# A nanobody against methylated-DNA--protein-cysteine methyltransferase, position by position

An aspartate on a short stretch of helix, with leucines for neighbours, is the most distinctive feature of this site: a negative charge set in a greasy patch. A binder here has to deal with both characters at once. The target is a bacterial methylated-DNA--protein-cysteine methyltransferase, a DNA repair enzyme that takes alkyl groups from damaged DNA onto its own cysteine.

Target sequence: MNKYTGYIKVSAGIIKIICSEEYVLSVSFSDIIKENDKGSEVLDKALKQMNEYFSGERKKFDLPLYFEGTEFQKSVWNELRKIPYGTTVSYKDIAEGINNEKAVRAVGNANNKNKIMIIVPCHRVIGKNGKLVGFAGGLDKKEFLLEHEKKFM

Starting nanobody sequence: QVQLQESGGGLVQPGGSLTLSCAASGYTDIIIIMGWFRQAPGKENEGVAAILVVTGTTTYADSVKGRFTISRDNAKDTVYLRMNSLKPEDTAIYYCASSSVLRGPFSNYHYWGQGTQVTVSS

Predicted starting complex, target first:
């Protein structure tokens, strides 16, 4: 499987996007940049849409995604995709949305293992009492994304 | 959201030197790469030199390696192109460009200056 990598710099850091020829495979914050002059149609589309998201012009993504995980993890990640831009829900809300309302801790674990951040909006899930808990890339990045969406809502 | 202003173009004799500068303004903290492109009469736009803002890594087109140097003043959001040993085939409009998006050193540039003419002729 050929992989194609691109980057977007935002005020909170550098976002790395990795695609195959057909799918977005991951989106993460990265401290390391490795140039690759090869691209793909999917990578170029993802870079364009992510750039539009950070400019405030885009509130929904239209990209083909590839999820690698258990069926439970996939159910969580697909439920995350339903959370509207500029809103938040609780881990309990997600557990209820996948018809497994007692699985709140497992939902939190699946949320933290999301490899396609931002596009699959794991940052929009918050803890009890509105506390920011758990986020791949760190809580400062979660706060940045939430503030971004609030600013451009 | 990013504005780019080139300066330093002009007429120069073969073998001469010229330094172009490009000042970036606006939302410059999101710039990941800056570069110089050129378009000669009757030719397509081509990448000349690029610099990654975070690492300082530089890339050059084969046609200018050893003659041109790109550098950046980190404090002023300004990039320079020092052009030595100029040839008539270096005659072109030179454009400064930048992006918050990086795929390759000469791909996906979103912000462009208006261009500055460099003419190498006796």
């Amino acid at each position: 499987m050929n992989k194609y990598t691109g980057y977007i710099k935002v005020s909170a850091g550098i976002i790395k996007i990795i695609c195959s020829e057909e799918y977005v495979l991951s989106v993460s914050f990265s401290d390391i940049i490795k140039e690759n002059d090869k691209g793909s149609e999917v990578l170029d589309k993802a870079l364009k849409q992510m750039n539009e998201y950070f400019s405030g012009e885009r509130k929904k993504f239209d990209l083909p995604l590839y999820f690698e995980g258990t069926e439970f993890q996939k159910s969580v990640w697909n439920e995350l995709r339903k959370i509207p831009y500029g809103t938040t829900v609780s881990y309990k809300d997600i557990a209820e949305g996948i018809n497994n309302e007692k699985a709140v801790r497992a939902v939190g674990n699946a949320n933290n293992k999301n490899k396609i951040m931002i596009i699959v909006p794991c940052h929009r899930v918050i803890g009890k009492n509105g506390k920011l808990v758990g986020f791949a890339g760190g809580l400062d990045k979660k706060e940045f994304l939430l503030e971004h969406e609030k600013k451009f809502m | 959201q990013v504005q780019l202003q080139e300066s330093g173009g002009g007429l120069v004799q073969p073998g001469g030197s010229l330094t172009l500068s490009c000042a970036a303004s606006g939302y410059t903290d999101i710039i990941i790469i800056m570069g110089w492109f050129r378009q000669a009469p009757g030719k397509e736009n081509e990448g000349v030199a690029a610099i990654l803002v975070v690492t300082g890594t530089t890339t050059y087109a084969d046609s200018v390696k050893g003659r041109f140097t790109i550098s950046r003043d980190n404090a002023k959001d300004t990039v320079y192109l020092r052009m030595n040993s100029l040839k008539p085939e270096d005659t072109a409009i030179y454009y400064c460009a930048s992006s918050s998006v990086l795929r390759g050193p000469f791909s996906n540039y979103h912000y462009w200056g208006q261009g500055t003419q460099v003419t190498v002729s006796s």

Every structure and every binding outcome below is computed, not measured at the bench, so read them as a model's expectations.

The aspartate is Asp44 of the target. Around it lie three surfaces: the helix with Leu43, Leu47 and Asn51; the strand from Thr5 to Val10; and the loop from Ile33 to Gly39, which carries Glu35 and Asp37. The nanobody covers them mostly with CDR3, helped by CDR1 and CDR2. Each mutant is compared with the reference, meaning the best design so far.

## Arg103 and the acidic helix

Problem: In the reference, binder Arg103 forms a salt bridge with target Asp44, lies against Gly39, Leu43 and Leu47, and shares a backbone-to-backbone hydrogen bond with Asn36. What happens in the mutant R103P, which puts a small, uncharged ring there?

Solution: Predicted affinity decreases sharply, and the reference stays unchanged. Pro103 keeps only a contact with Leu47. The likely reason is the missing positive charge opposite Asp44, along with the lost reach across the helix.

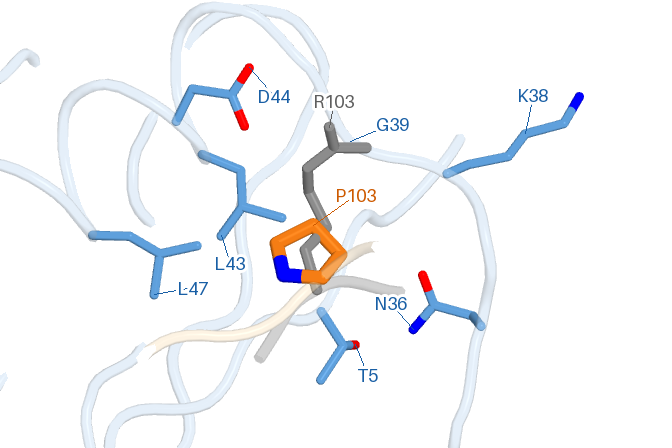
R103P beside target residues Asn36, Leu43, Asp44 and Leu47, with the old side chain in gray, the new one in orange and the target's residues in blue. Only one of the repeated predictions is pictured each time, with dashes for its possible hydrogen bonds; a bond that most other predictions lack is treated as absent in the text.

## Val101 and its neighbours

Problem: Binder Val101 sits against Ile8, Leu47 and Asn51 of the target, while Gly104 only grazes Asn36 and Asp37. Does the mutant V101I + G104Y, with more bulk at both places, bind better?

Solution: The model expects a loss, a plain one, and neither mutation is kept. Ile101 touches the same three residues as valine did. Tyr104 gains contacts from Asn36 to Gly39 and hydrogen-bonds to the backbone of that loop, yet Leu52 loses its contact with Glu35. The added contacts do not explain the drop, and the pair cannot be separated.

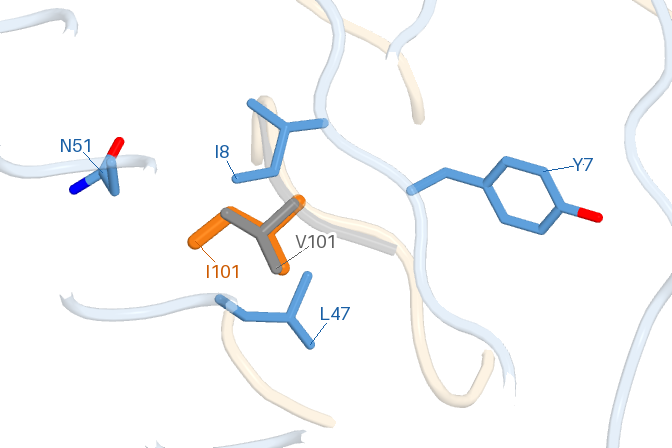
V101I beside target residues Tyr7, Ile8, Leu47 and Asn51.

Problem: The next mutant, I31L + V101A + S107K, trims Val101 instead. Ile31 lightly touches Lys9, Val101 fills the space by Ile8, Leu47 and Asn51, and Ser107 hydrogen-bonds to Asp37. How does this combination fare?

Solution: Again there is a predicted loss of plain size, so the reference stands. Ala101 merely brushes Tyr7, Ile8 and Asn51, Lys107 has only a slight contact with Asp37, and Leu31 behaves as isoleucine did. The smaller side chain at 101 probably fills the greasy pocket less well, though its share of the loss is not isolated.

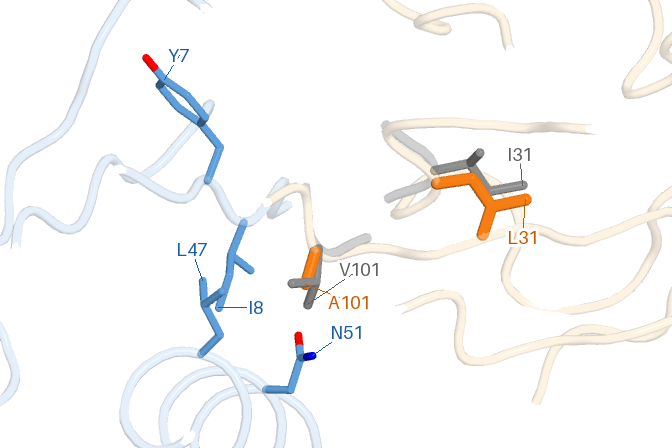
V101A and I31L beside target residues Tyr7, Ile8, Leu47 and Asn51.

Problem: What if the same position turns more polar while two others grow? The mutant I32W + V101T + P105Y replaces Ile32, which rests on Lys9 and Ile33, Val101 with its contacts as before, and Pro105, which lies against Glu35.

Solution: Predicted affinity falls a long way, and all three mutations are dropped. The model offers no placement reliable enough to read contacts from, so the cause stays open and no single mutation can be blamed.

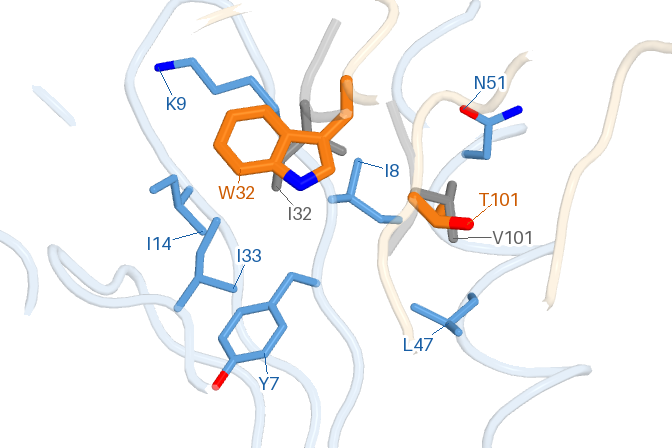
I32W and V101T beside target residues Ile8, Lys9, Ile33 and Leu47.

## CDR2 and the loop around Glu35

Problem: Thr59 makes only a slight contact with target Glu35, and Ser107 hydrogen-bonds to Asp37. Does the mutant T59V + S107A, which removes a hydroxyl group from each, change the binding?

Solution: It is predicted to be level with the reference, which therefore stays. Val59 still just grazes Glu35, Ala107 has no lasting contact with the target, and Val54 picks up a contact with Ile33. The hydrogen bond to Asp37 seems to be worth little here, or its loss is offset.

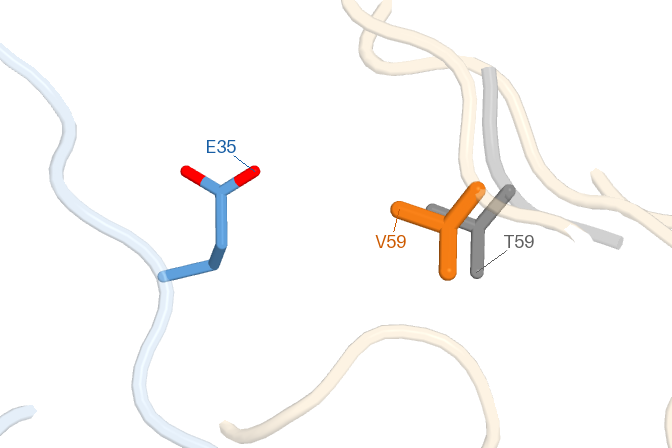
T59V beside target residue Glu35.

Problem: In the mutant L52F + S100G, an aromatic ring replaces Leu52, which lies on Glu35, and glycine replaces Ser100, whose backbone bonds to the backbone of Lys9. Can the interface take both?

Solution: A large predicted loss follows, and the reference is not updated. There is no trustworthy pose for the mutant, so the contacts cannot say whether Phe52, Gly100 or the two together are responsible.

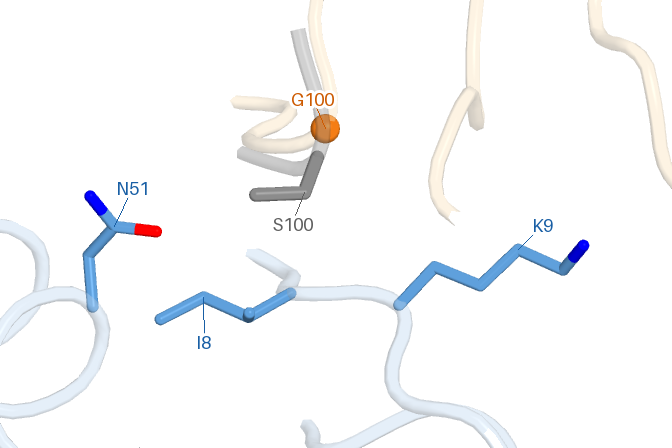
S100G beside target residues Ile8, Lys9 and Asn51.

Problem: Thr57 has no lasting contact with the target, and His110 only skims Asn51. What does the mutant T57R + H110Q do, with a long charged side chain at one place and a flexible polar one at the other?

Solution: Predicted affinity increases, and both mutations enter the reference. Arg57 forms a salt bridge with Glu35 and its side chain hydrogen-bonds to the backbone of Ile33, while Gln110 hydrogen-bonds to Asn51. A longer side chain at 57 probably helps by reaching a loop that threonine leaves untouched, although the two mutations are not tested apart.

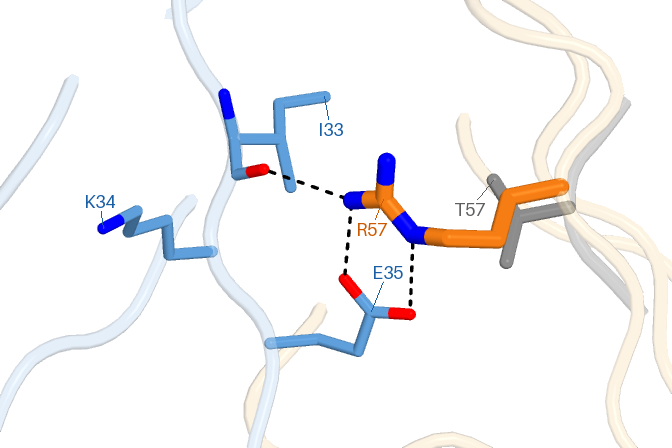
T57R beside target residues Ile33, Lys34 and Glu35.

## CDR3 between strand and helix

Problem: Asp29 offers a backbone hydrogen bond to Lys9, Val101 sits by Ile8, Leu47 and Asn51, and Leu102 lies on Tyr7 and Glu35 while its backbone pairs with Tyr7. How does the mutant D29E + V101I + L102Y compare?

Solution: The model predicts a gain, and the reference now carries all three. Glu29 and Ile101 keep the contacts of the residues they replace. Tyr102 keeps the backbone bond and lies on Tyr7 and Ile33, even as Ser107 loses its bond to Asp37. The larger aromatic surface at 102 is a plausible source of the gain, but the credit cannot be divided.

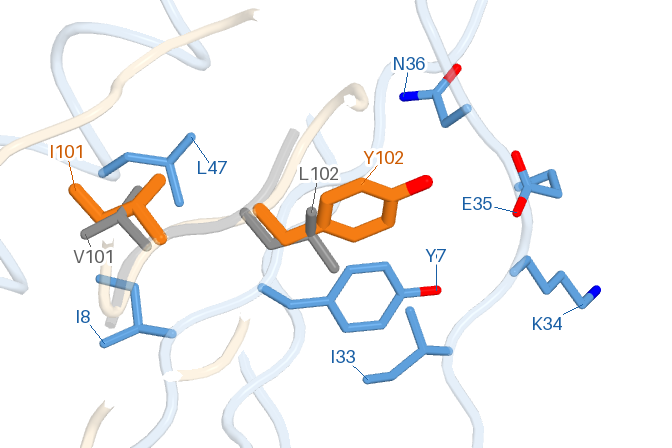
L102Y and V101I beside target residues Tyr7, Ile8, Ile33 and Leu47.

Problem: Does that tyrosine matter once it is in place? In the mutant L52I + Y102A, Leu52, which lightly touches Ile33 and Glu35, changes shape, and Tyr102 shrinks to a methyl group.

Solution: Predicted affinity drops heavily, and the reference keeps Leu52 and Tyr102. No confident arrangement emerges for the mutant. Losing the aromatic ring may well contribute, but the contacts cannot confirm it.

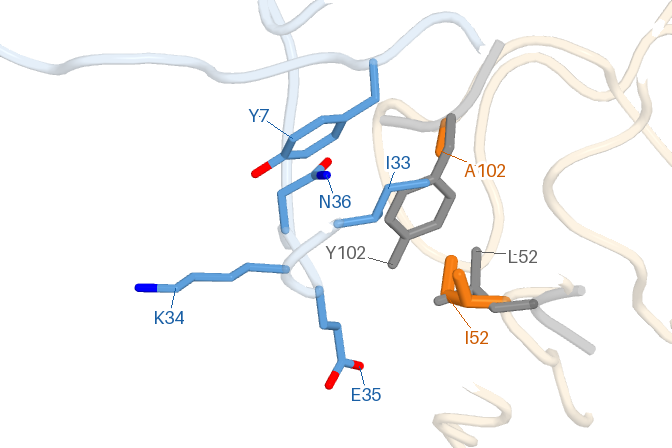
Y102A and L52I beside target residues Tyr7, Ile33 and Glu35.

Problem: The mutant I30L + Y102N + R103S touches three places: Ile30, which rests on Val10; Tyr102, on Tyr7 and Ile33; and Arg103, with its salt bridge to Asp44 and its contacts with Gly39, Leu43 and Leu47. What is left after the change?

Solution: A severe predicted loss, so none of it is adopted. Leu30 covers Lys9 and Val10, and Asn102 keeps only the backbone bond to Tyr7. Ser103 reaches Leu43 alone. Asn108 gains a hydrogen bond to Asp44, which does not rescue the mutant. Losing both the aromatic ring and the positive charge probably hurts, in unknown proportion.

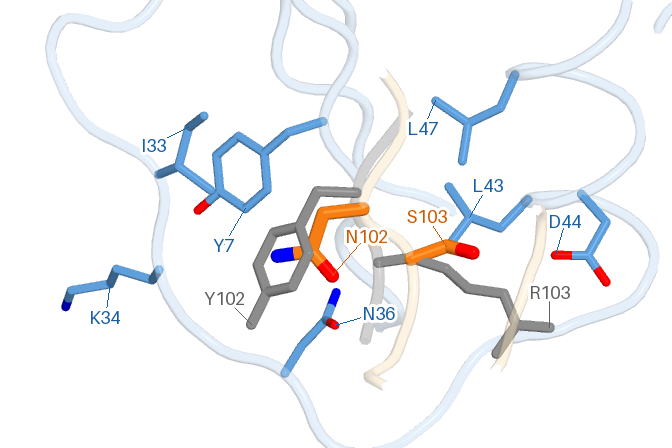
R103S and Y102N beside target residues Tyr7, Ile33, Leu43, Asp44 and Leu47.

Problem: In the reference, Asn108 barely meets Asp44. Is a longer, greasy side chain better there, as in the single mutant N108M?

Solution: Yes, by the model's estimate: a predicted gain, and N108M joins the reference. Met108 lies over Asp44 and Leu47. Its greasy chain likely suits the leucine side of this patch better than a short polar one.

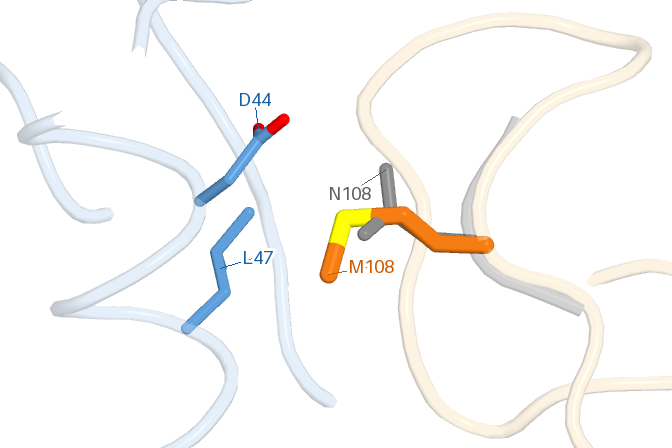
N108M beside target residues Asp44 and Leu47.

Problem: Tyr102 lies on Tyr7 and Ile33, with acidic Glu35 close by. Would a positive charge serve better, as in the mutant Y102R?

Solution: The predicted loss is large, and Tyr102 remains. Arg102 keeps the backbone bond to Tyr7 and even forms a salt bridge with Glu35, but it no longer covers Tyr7 and Ile33. The new charge pair apparently does not repay the lost aromatic packing.

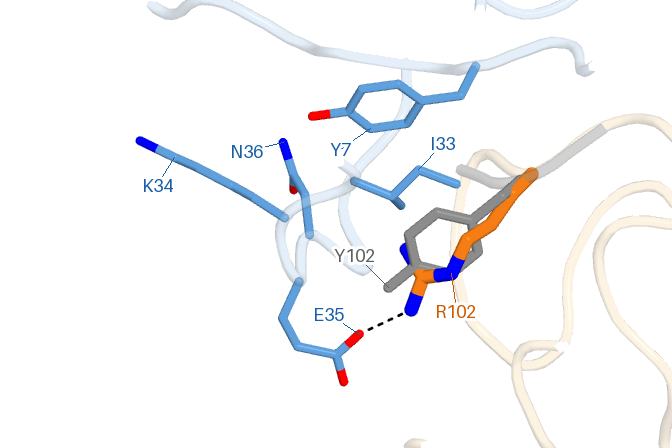
Y102R beside target residues Tyr7, Ile33 and Glu35.

## Pro105, Arg57 and the acidic loop

Problem: Pro105 now rests against Asp37. Does the mutant P105Y, with a large ring that can also hydrogen-bond, improve on it?

Solution: Predicted affinity is essentially unchanged, so proline stays. Tyr105 moves its contact to Glu35, with a hydrogen bond, and Tyr102 also comes to lie on Glu35. One contact seems to be traded for another of similar worth.

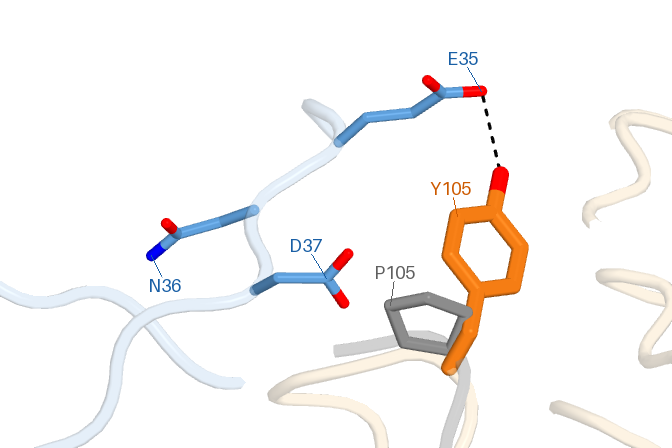
P105Y beside target residues Glu35, Asn36 and Asp37.

Problem: Arg57 lies along Glu35 in the reference. Does the mutant R57K, which keeps the charge on a slimmer side chain, behave differently?

Solution: No clear difference is predicted, and Arg57 is retained. Lys57 covers Glu35 and forms a salt bridge with it. Both side chains are long and positive, which probably makes them interchangeable here.

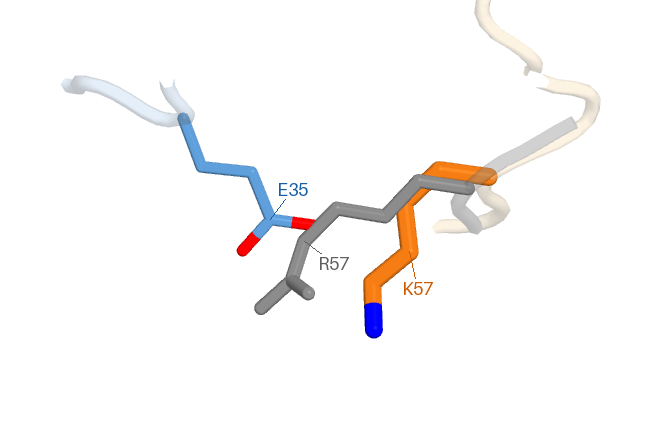
R57K beside target residue Glu35.

Problem: And if the charge at 57 goes altogether? The mutant R57M + P105Y replaces Arg57, still lying on Glu35, and Pro105, still on Asp37.

Solution: The prediction comes out even with the reference, which is kept. Met57 still lies against Glu35, and Tyr105 adds a hydrogen bond to it. Length at 57 may matter more than charge, though Tyr105 could be masking a small cost.

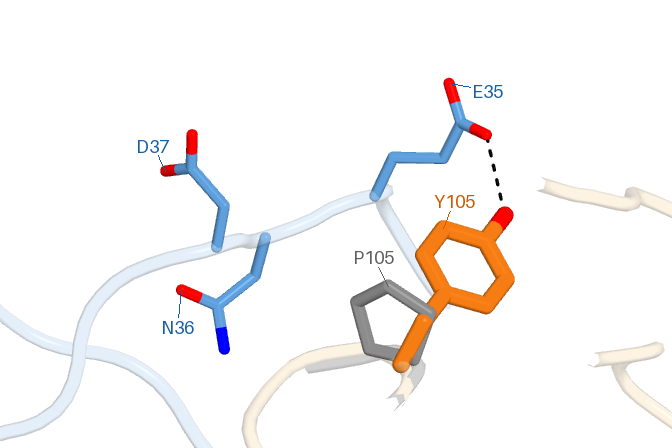
P105Y beside target residues Glu35, Asn36 and Asp37.

The overall best is therefore the reference carrying D29E, T57R, V101I, L102Y, N108M and H110Q, with a large predicted gain over the starting nanobody.

Final nanobody sequence: QVQLQESGGGLVQPGGSLTLSCAASGYTEIIIIMGWFRQAPGKENEGVAAILVVTGRTTYADSVKGRFTISRDNAKDTVYLRMNSLKPEDTAIYYCASSSIYRGPFSMYQYWGQGTQVTVSS

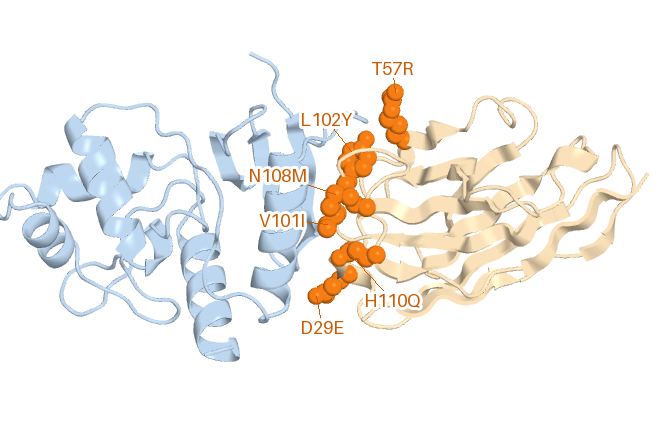
The whole final complex, with the target in pale blue, the binder in pale orange and the side chains that differ from the start as orange spheres.

## What this target wants from a binder

The predictions favor a CDR3 that meets strand and helix together. At 103 they favor arginine, whose charge faces Asp44 and whose length spans Leu43 and Leu47; proline alone costs a great deal, and serine appears in a mutant that fares just as badly. At 102 they favor tyrosine over Tyr7 and Ile33. Arginine there is a costly swap even with a salt bridge to Glu35, and alanine and asparagine occur only in combinations with heavy predicted losses.

At 101, a greasy branched side chain, valine or isoleucine, suits Ile8 and Leu47. Alanine and threonine are best avoided, with some doubt, since each is tried only alongside other mutations. At 108, methionine is favored over asparagine beside Leu47.

At 57, a long side chain that reaches Glu35 looks useful, and arginine and lysine are predicted to be equivalent. Glutamine at 110 arrives with Arg57, so its own value is unknown, as is that of glutamate at 29. Position 105 tolerates proline or tyrosine in the final setting, and the hydrogen bond from Ser107 to Asp37 appears dispensable.

The broader caution is that extra contacts are no guarantee: Tyr104 and Arg102 both gain them in mutants predicted to bind less well. The model favors keeping the charge on Asp44 and the greasy cover on its neighbours before decorating the loop.